The target was a bacterial FMN hydroxy acid dehydrogenase domain-containing protein.

Target sequence: MAARPGPDELASIVSLHEFEAPGRARMAGPAWDYVAGGSWDEITLAENDNAWREFRFAPRVLTDIRTVDVSGSFLGRRSALPIAIAPMAVMAMAHPDAEGAVARAAAAAGIPYCASTSASTSIEGVAEAAPEADLLFQLYLTRDLEYTRSLVDRAVAAGYRAIVLTVDLPVLGYRERDRRSGFALPPMPNVEPAAGAARGRYAGLEDQRAMGLTWADLATIRSWSPLPLVLKGILAPADARLAVEHGVDGIVVSNHGARQLDRSLATAHALPDVVAAVDGRLEVWVDGGIRRGLDVAVALALGASGVLVGRPFYWALAAAGQAGVERAIAILREELELTLPLLGCASIAHLNRELFQRRHDGE

Starting minibinder: SVFDLKLNSEQMYMLFMLQFDFPEAFKKLQDGEMSEEEFAEFIQEKAEENPDDEELQEYADFFTELYENQ

Computed backbone of the complex, before any changes:
């Protein structure tokens, strides 16, 4: 295995993309493919990345940019950046410090971290690793509602401040890389397999699917705690309107990192219609393919109030642990701190759709 | 069995790396064809055969400690 970069080598990394090769070099091939892969033909995987690049800026000039504020807010709490770390499975595959390292990096940077049900570190273990972290909890709903509620109770008791319910996993997507490599997830501390069930490729998650979950069940889930509820996995404007009608506190425009239904809309393509459907009545976050401060600016200008970033932080964790994740956050901060004044904006509140067009909008 | 234990993240990482460094032996461990003691002995033998391989020394130390702390 290659040596991890030291402080001088980390300082020489200037883009998130540059973490990919050293991160890959530190992960076993099947584990890497689990993280990197999408479903079926991986069309949406490529489109998530490429769709952000379809925008072209028309920056404003001669505006007062003597001070630039890149801070944002998630559910009413200030964040140093309009960026949170996305929920990701089993980060012990990348680094022995796993989700604890990620939580400490997020806390040091003053941004939220959304920890997954499928984390390799317990709900409590993540909170203990970074007592000052702004933690959100990503919940998978299972057929066993008593078990599912117990995860919510644990997150509340451990000081997490929101539940992010994933709604785009009624069944697992057809992940061909995992099938070809023979990849299997290890046992996970928050996941209890059904009694008597054999361990499967995804450690029993495939047997716990809540295929009967509908909008009618949301009232029950909300009743489990006073925490804000965010729905992750919205692409259709009709579902954005339902989220408003059901009074949720936020949604994430997401296709699950392109790991579910292939040929779903890229999230940059879905975002404008979802924002319009919400019409300012709840927070809209977005993930999928965000790699640059420029992408963050596009997302916010399209009406997202914040973004989640996933795979680049997995790469950075694998490459250099907590210090890698800290450097990846610093890169995004540096890029956004340059992007705003180059657009003529002194804060994220100044980002709007008049600053750019999609390449084909002039037709 | 090591696969039934509630492993911490460091232990989990090491098992992933062992799985991909020694896929056939690890599969035998998973399938029950090789005991945990036999697997630890296998790793120890590989570390002795490759004294300059620091990762193998770490694997031998780690798996031995995990076995001993049962």

Every structure and binding outcome here came from prediction rather than measurement.

The first variant carried F3Y, in the binder's N-terminal loop, where the backbone of F3 hydrogen-bonded to target R199. Computed binding went down relative to the starting design. The variant could not be placed reliably on the target, and a backbone contact did not explain why an added ring hydroxyl should matter.

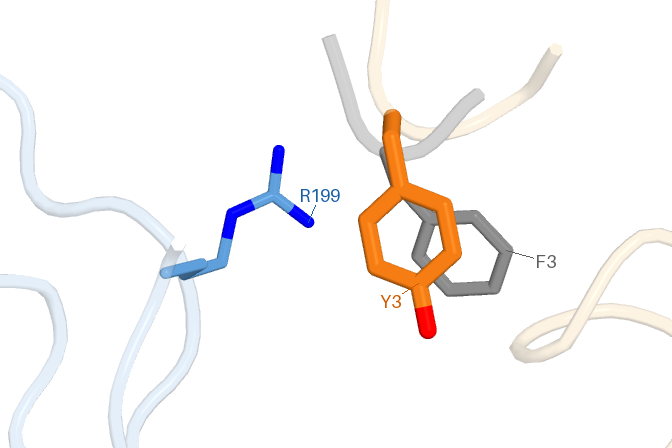
F3Y laid onto the earlier pose near target R199, with the old side chain in gray, the new one in orange and the target in blue. Only one of the repeated predictions is pictured each time, with dashes for its possible hydrogen bonds; the discussion ignores those that don't recur across predictions.

Next door, D4G replaced an aspartate that formed a salt bridge with target R199. This lowered computed binding and left the binder's position uncertain. Glycine has no charge to offer an arginine, and it may also have loosened the loop.

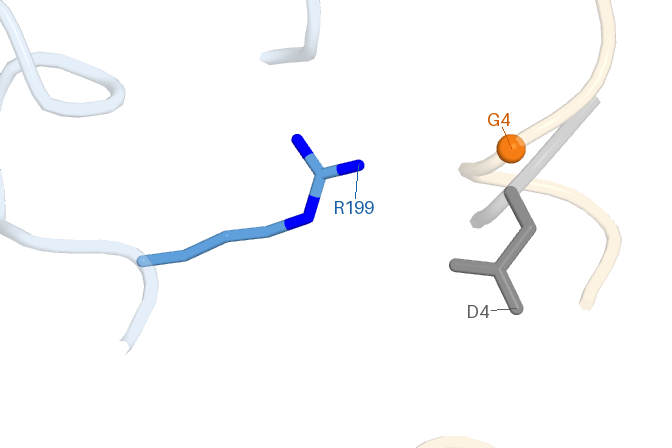
D4G beside target R199.

M12Y changed a methionine in the binder's first helix that rested against target A92 and S120. Computed binding fell. No dependable model of the complex emerged, but a rigid aromatic ring may have fitted poorly where a slender, flexible chain had lain.

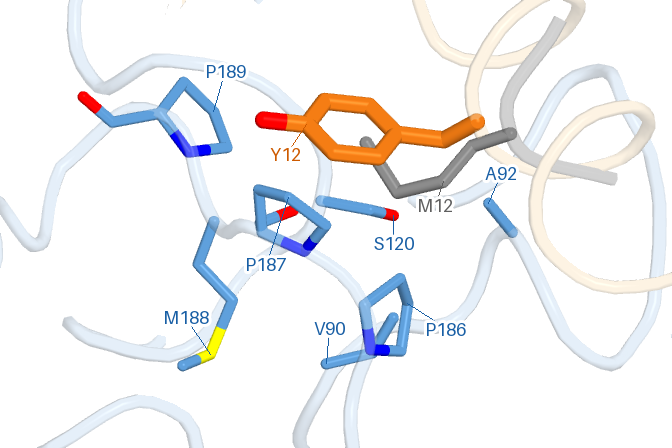
M12Y among target V90, A92, S120 and P186 to P189.

D4R reversed the charge of the aspartate paired with target R199. The variant came out below the starting design in computed binding, with no well-defined placement. Two arginines would be expected to repel, although the glycine result suggested that losing the carboxylate could have been enough.

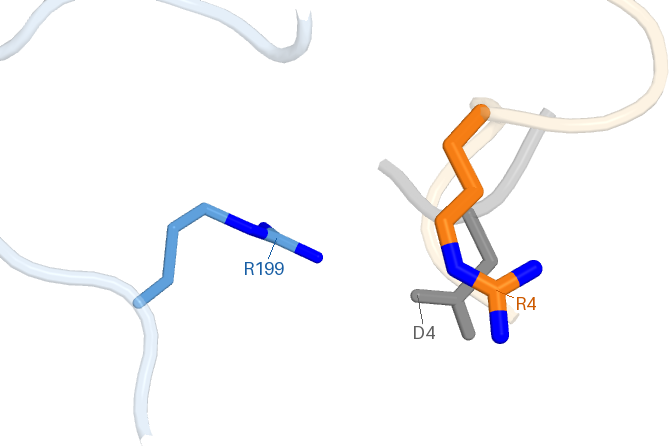
D4R laid onto the earlier pose, next to target R199.

In the first helix, E10D shortened a glutamate that leaned on target P96 and shared a backbone-to-backbone hydrogen bond with it. Computed binding dropped, and the new contacts could not be assigned with confidence. Since the charge was unchanged, aspartate's shorter reach or weaker preference for helices was the likelier cause.

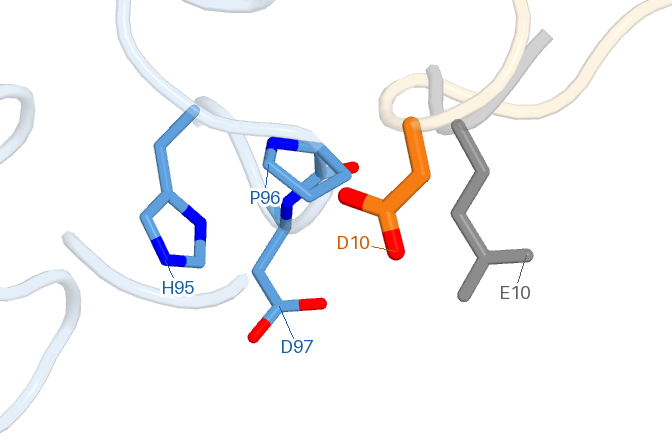
E10D laid onto the earlier pose, by target H95, P96 and D97.

S9P replaced a serine near the beginning of the same helix that hydrogen-bonded to the backbone of target P96. Computed binding went up sharply, and this variant became the current lead. The proline gave up that bond and sat against target A98 and T121. Farther along the helix, binder Q19 gained contacts with target A28 and P30, and binder F20 with target A25. Proline is often comfortable in a helix's first turn, and here it may have helped the whole helix settle onto the target.

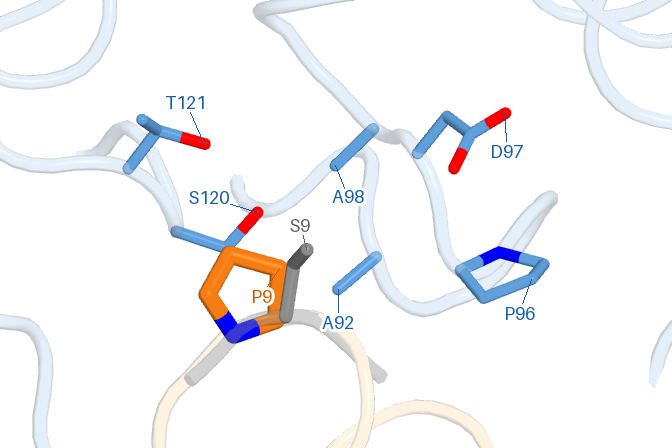
S9P with target P96, A98, T121 and their neighbors.

On that background, Y59R replaced a tyrosine in the binder's fourth helix that only grazed target M1. Computed binding rose, making S9P/Y59R the current lead. The arginine made equally marginal contact with M1, so the interface did not explain the gain. A positive charge might have benefited this very acidic binder in some indirect way.

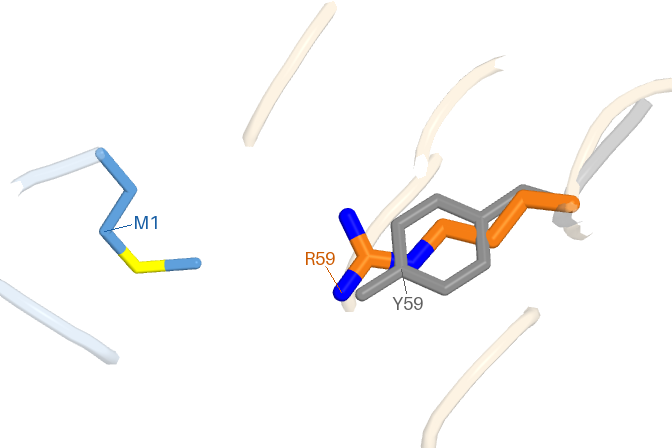
Y59R near target M1.

F16M removed an aromatic ring from the first helix that lay against target A31, M93 and P186. With this replacement, computed binding went down. The methionine still reached target M93, but exchanged A31 and P186 for M27 and A28. The broad phenyl ring was probably better at bridging these separate nonpolar stretches of the target.

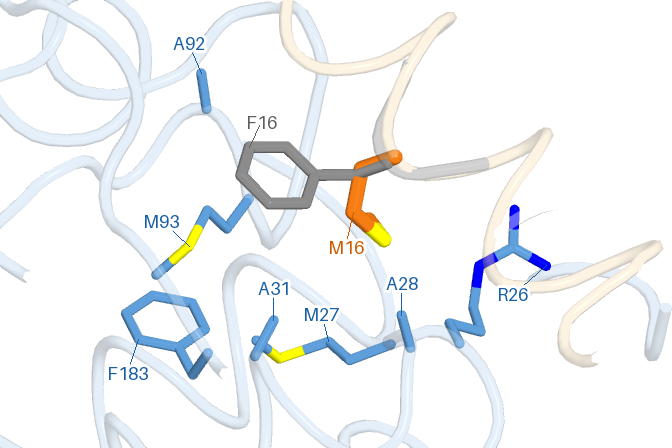
F16M surrounded by target M27, A28, A31, M93 and F183.

One turn earlier, Y13I replaced a tyrosine that hydrogen-bonded to target R4 and covered A94, H95 and P96. The loss in computed binding was large, and the complex no longer had a trustworthy arrangement. Isoleucine has neither a flat ring to lay along that segment nor a hydroxyl for the arginine, and either absence could have contributed.

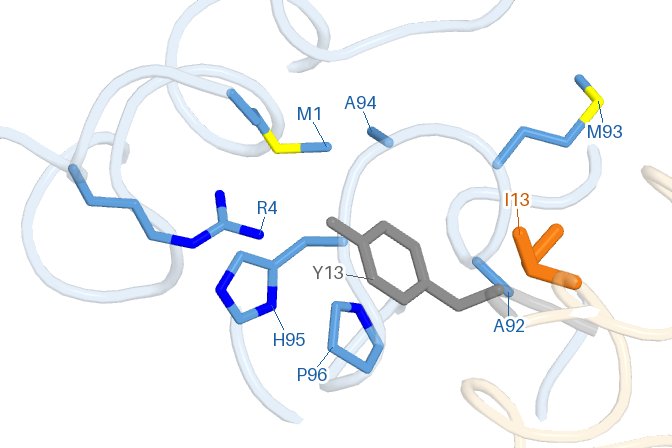
Y13I with target R4 and the stretch from A92 to P96.

F20P altered a first-helix phenylalanine that contacted target M1 and the run from A25 to A28. Computed binding fell steeply. Of those partners the proline kept only A28, although binder F16 picked up target F183. Lost reach was a likely cause, and a proline this far into the helix may also have distorted the backbone.

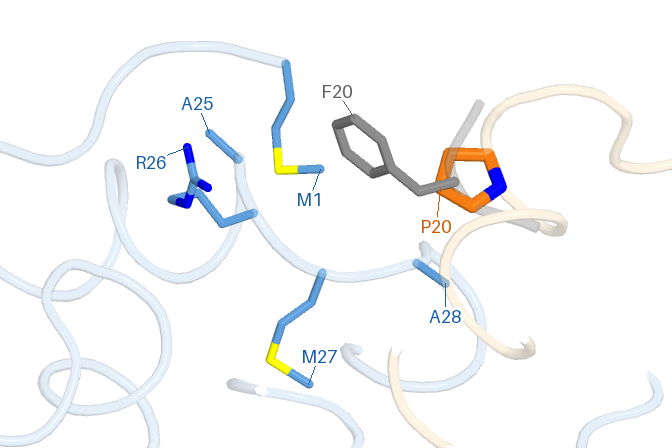
F20P opposite target M1 and A25 to A28.

F20K put a lysine in place of the same ring, facing target M1 and A25 to A28. Computed binding went up, and S9P/F20K/Y59R became the current lead. The lysine lost M1 but lay along target R26, M27 and A28 and hydrogen-bonded to the backbone of A25. Its methylenes apparently preserved much of the ring's packing, while its amine probably found a free carbonyl near the end of a target helix.

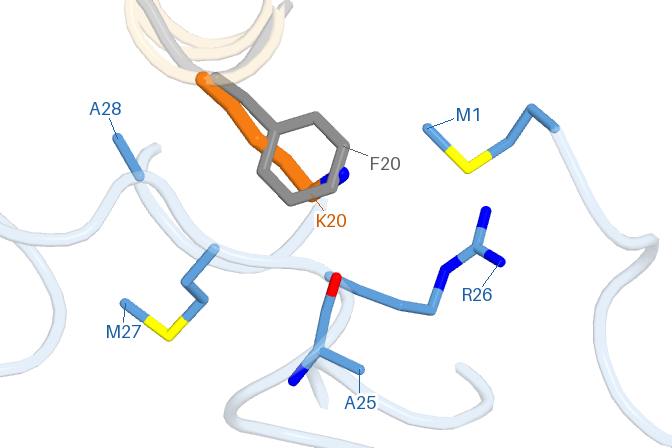
F20K alongside target M1 and A25 to A28.

P9S restored the original serine in place of the proline that touched target A98 and T121. Computed binding held about level, and the current lead kept its proline. The serine again hydrogen-bonded to the backbone of target P96. Proline's earlier advantage therefore seemed to depend on context: with K20 and R59 present, the binder may no longer have needed its help to seat the helix.

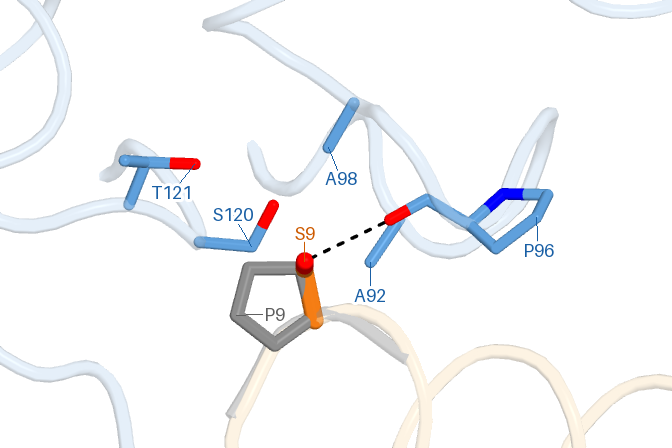
P9S with target P96, A98, T121 and nearby residues.

K20W exchanged the lysine, with its hydrogen bond to target A25 and its packing along R26 to A28, for tryptophan. Computed binding dropped by a wide margin. The indole touched target M1, M27 and A28 but engaged neither A25 nor R26. Phenylalanine had reached both, so the trouble was probably the larger ring's fit rather than aromatic character itself.

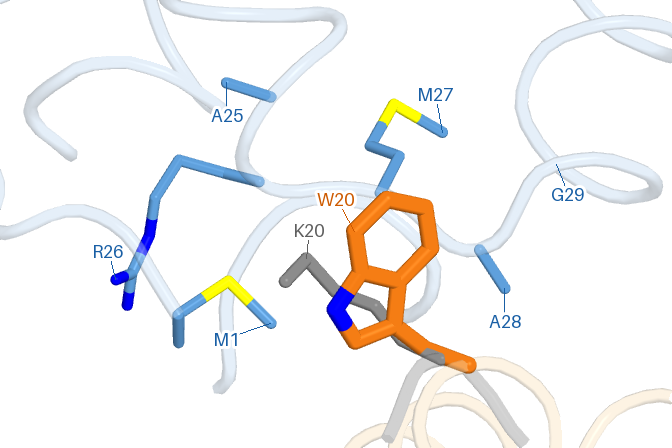
K20W beside target M1 and A25 to G29.

K20N substituted a shorter polar side chain for the lysine that stretched along target A25 to A28. A large fall in computed binding followed. The asparagine touched only A28, and binder F16 lost its contact with target A31. An ability to donate hydrogen bonds seemed of little use without the length to reach the A25 backbone.

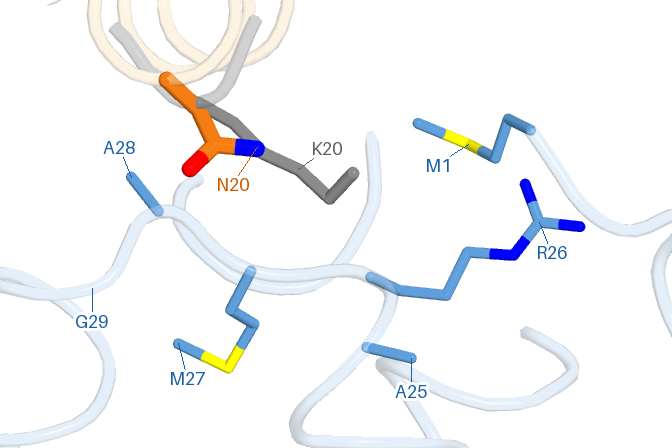
K20N facing target M1 and A25 to G29.

The best design overall was S9P/F20K/Y59R, with computed binding far above that of the start and a confidently predicted interface.

Its sequence: SVFDLKLNPEQMYMLFMLQKDFPEAFKKLQDGEMSEEEFAEFIQEKAEENPDDEELQERADFFTELYENQ

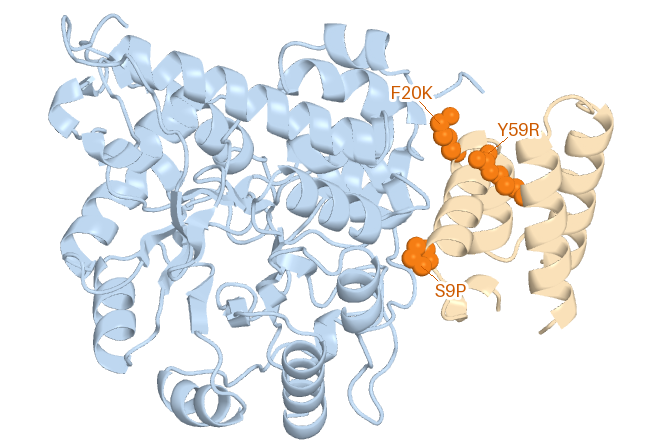
The whole final complex, with the target in pale blue, the binder in pale orange and the S9P/F20K/Y59R side chains as orange spheres.

Taken together, the predictions favored a binder that laid its first helix across a target surface rich in alanine, proline and methionine. At the center they preferred aromatic residues: binder Y13 against target A94 to P96, hydrogen-bonded to R4, and binder F16 spanning target A31, M93 and P186. Position 20 did best with a long, slender lysine that could follow target R26 to A28 and bond to the A25 backbone. Flexible M12 suited target A92 and S120, and E10 suited target P96. Proline was favored at position 9, although serine did about as well once K20 and R59 were in place. At the edges, binder Q19 rested on target A28 and P30, and binder K6 paired with target E192, though neither position was varied. Arginine was preferred at binder position 59, for no evident structural reason.

The replacements most worth avoiding were isoleucine at binder position 13 and proline, asparagine or tryptophan at 20. The predictions also disfavored methionine at 16, tyrosine at 12 and aspartate at 10. On the starting design they disfavored each change tried at F3 and D4 as well, even though those residues' contacts with target R199 did not feature in the final interface.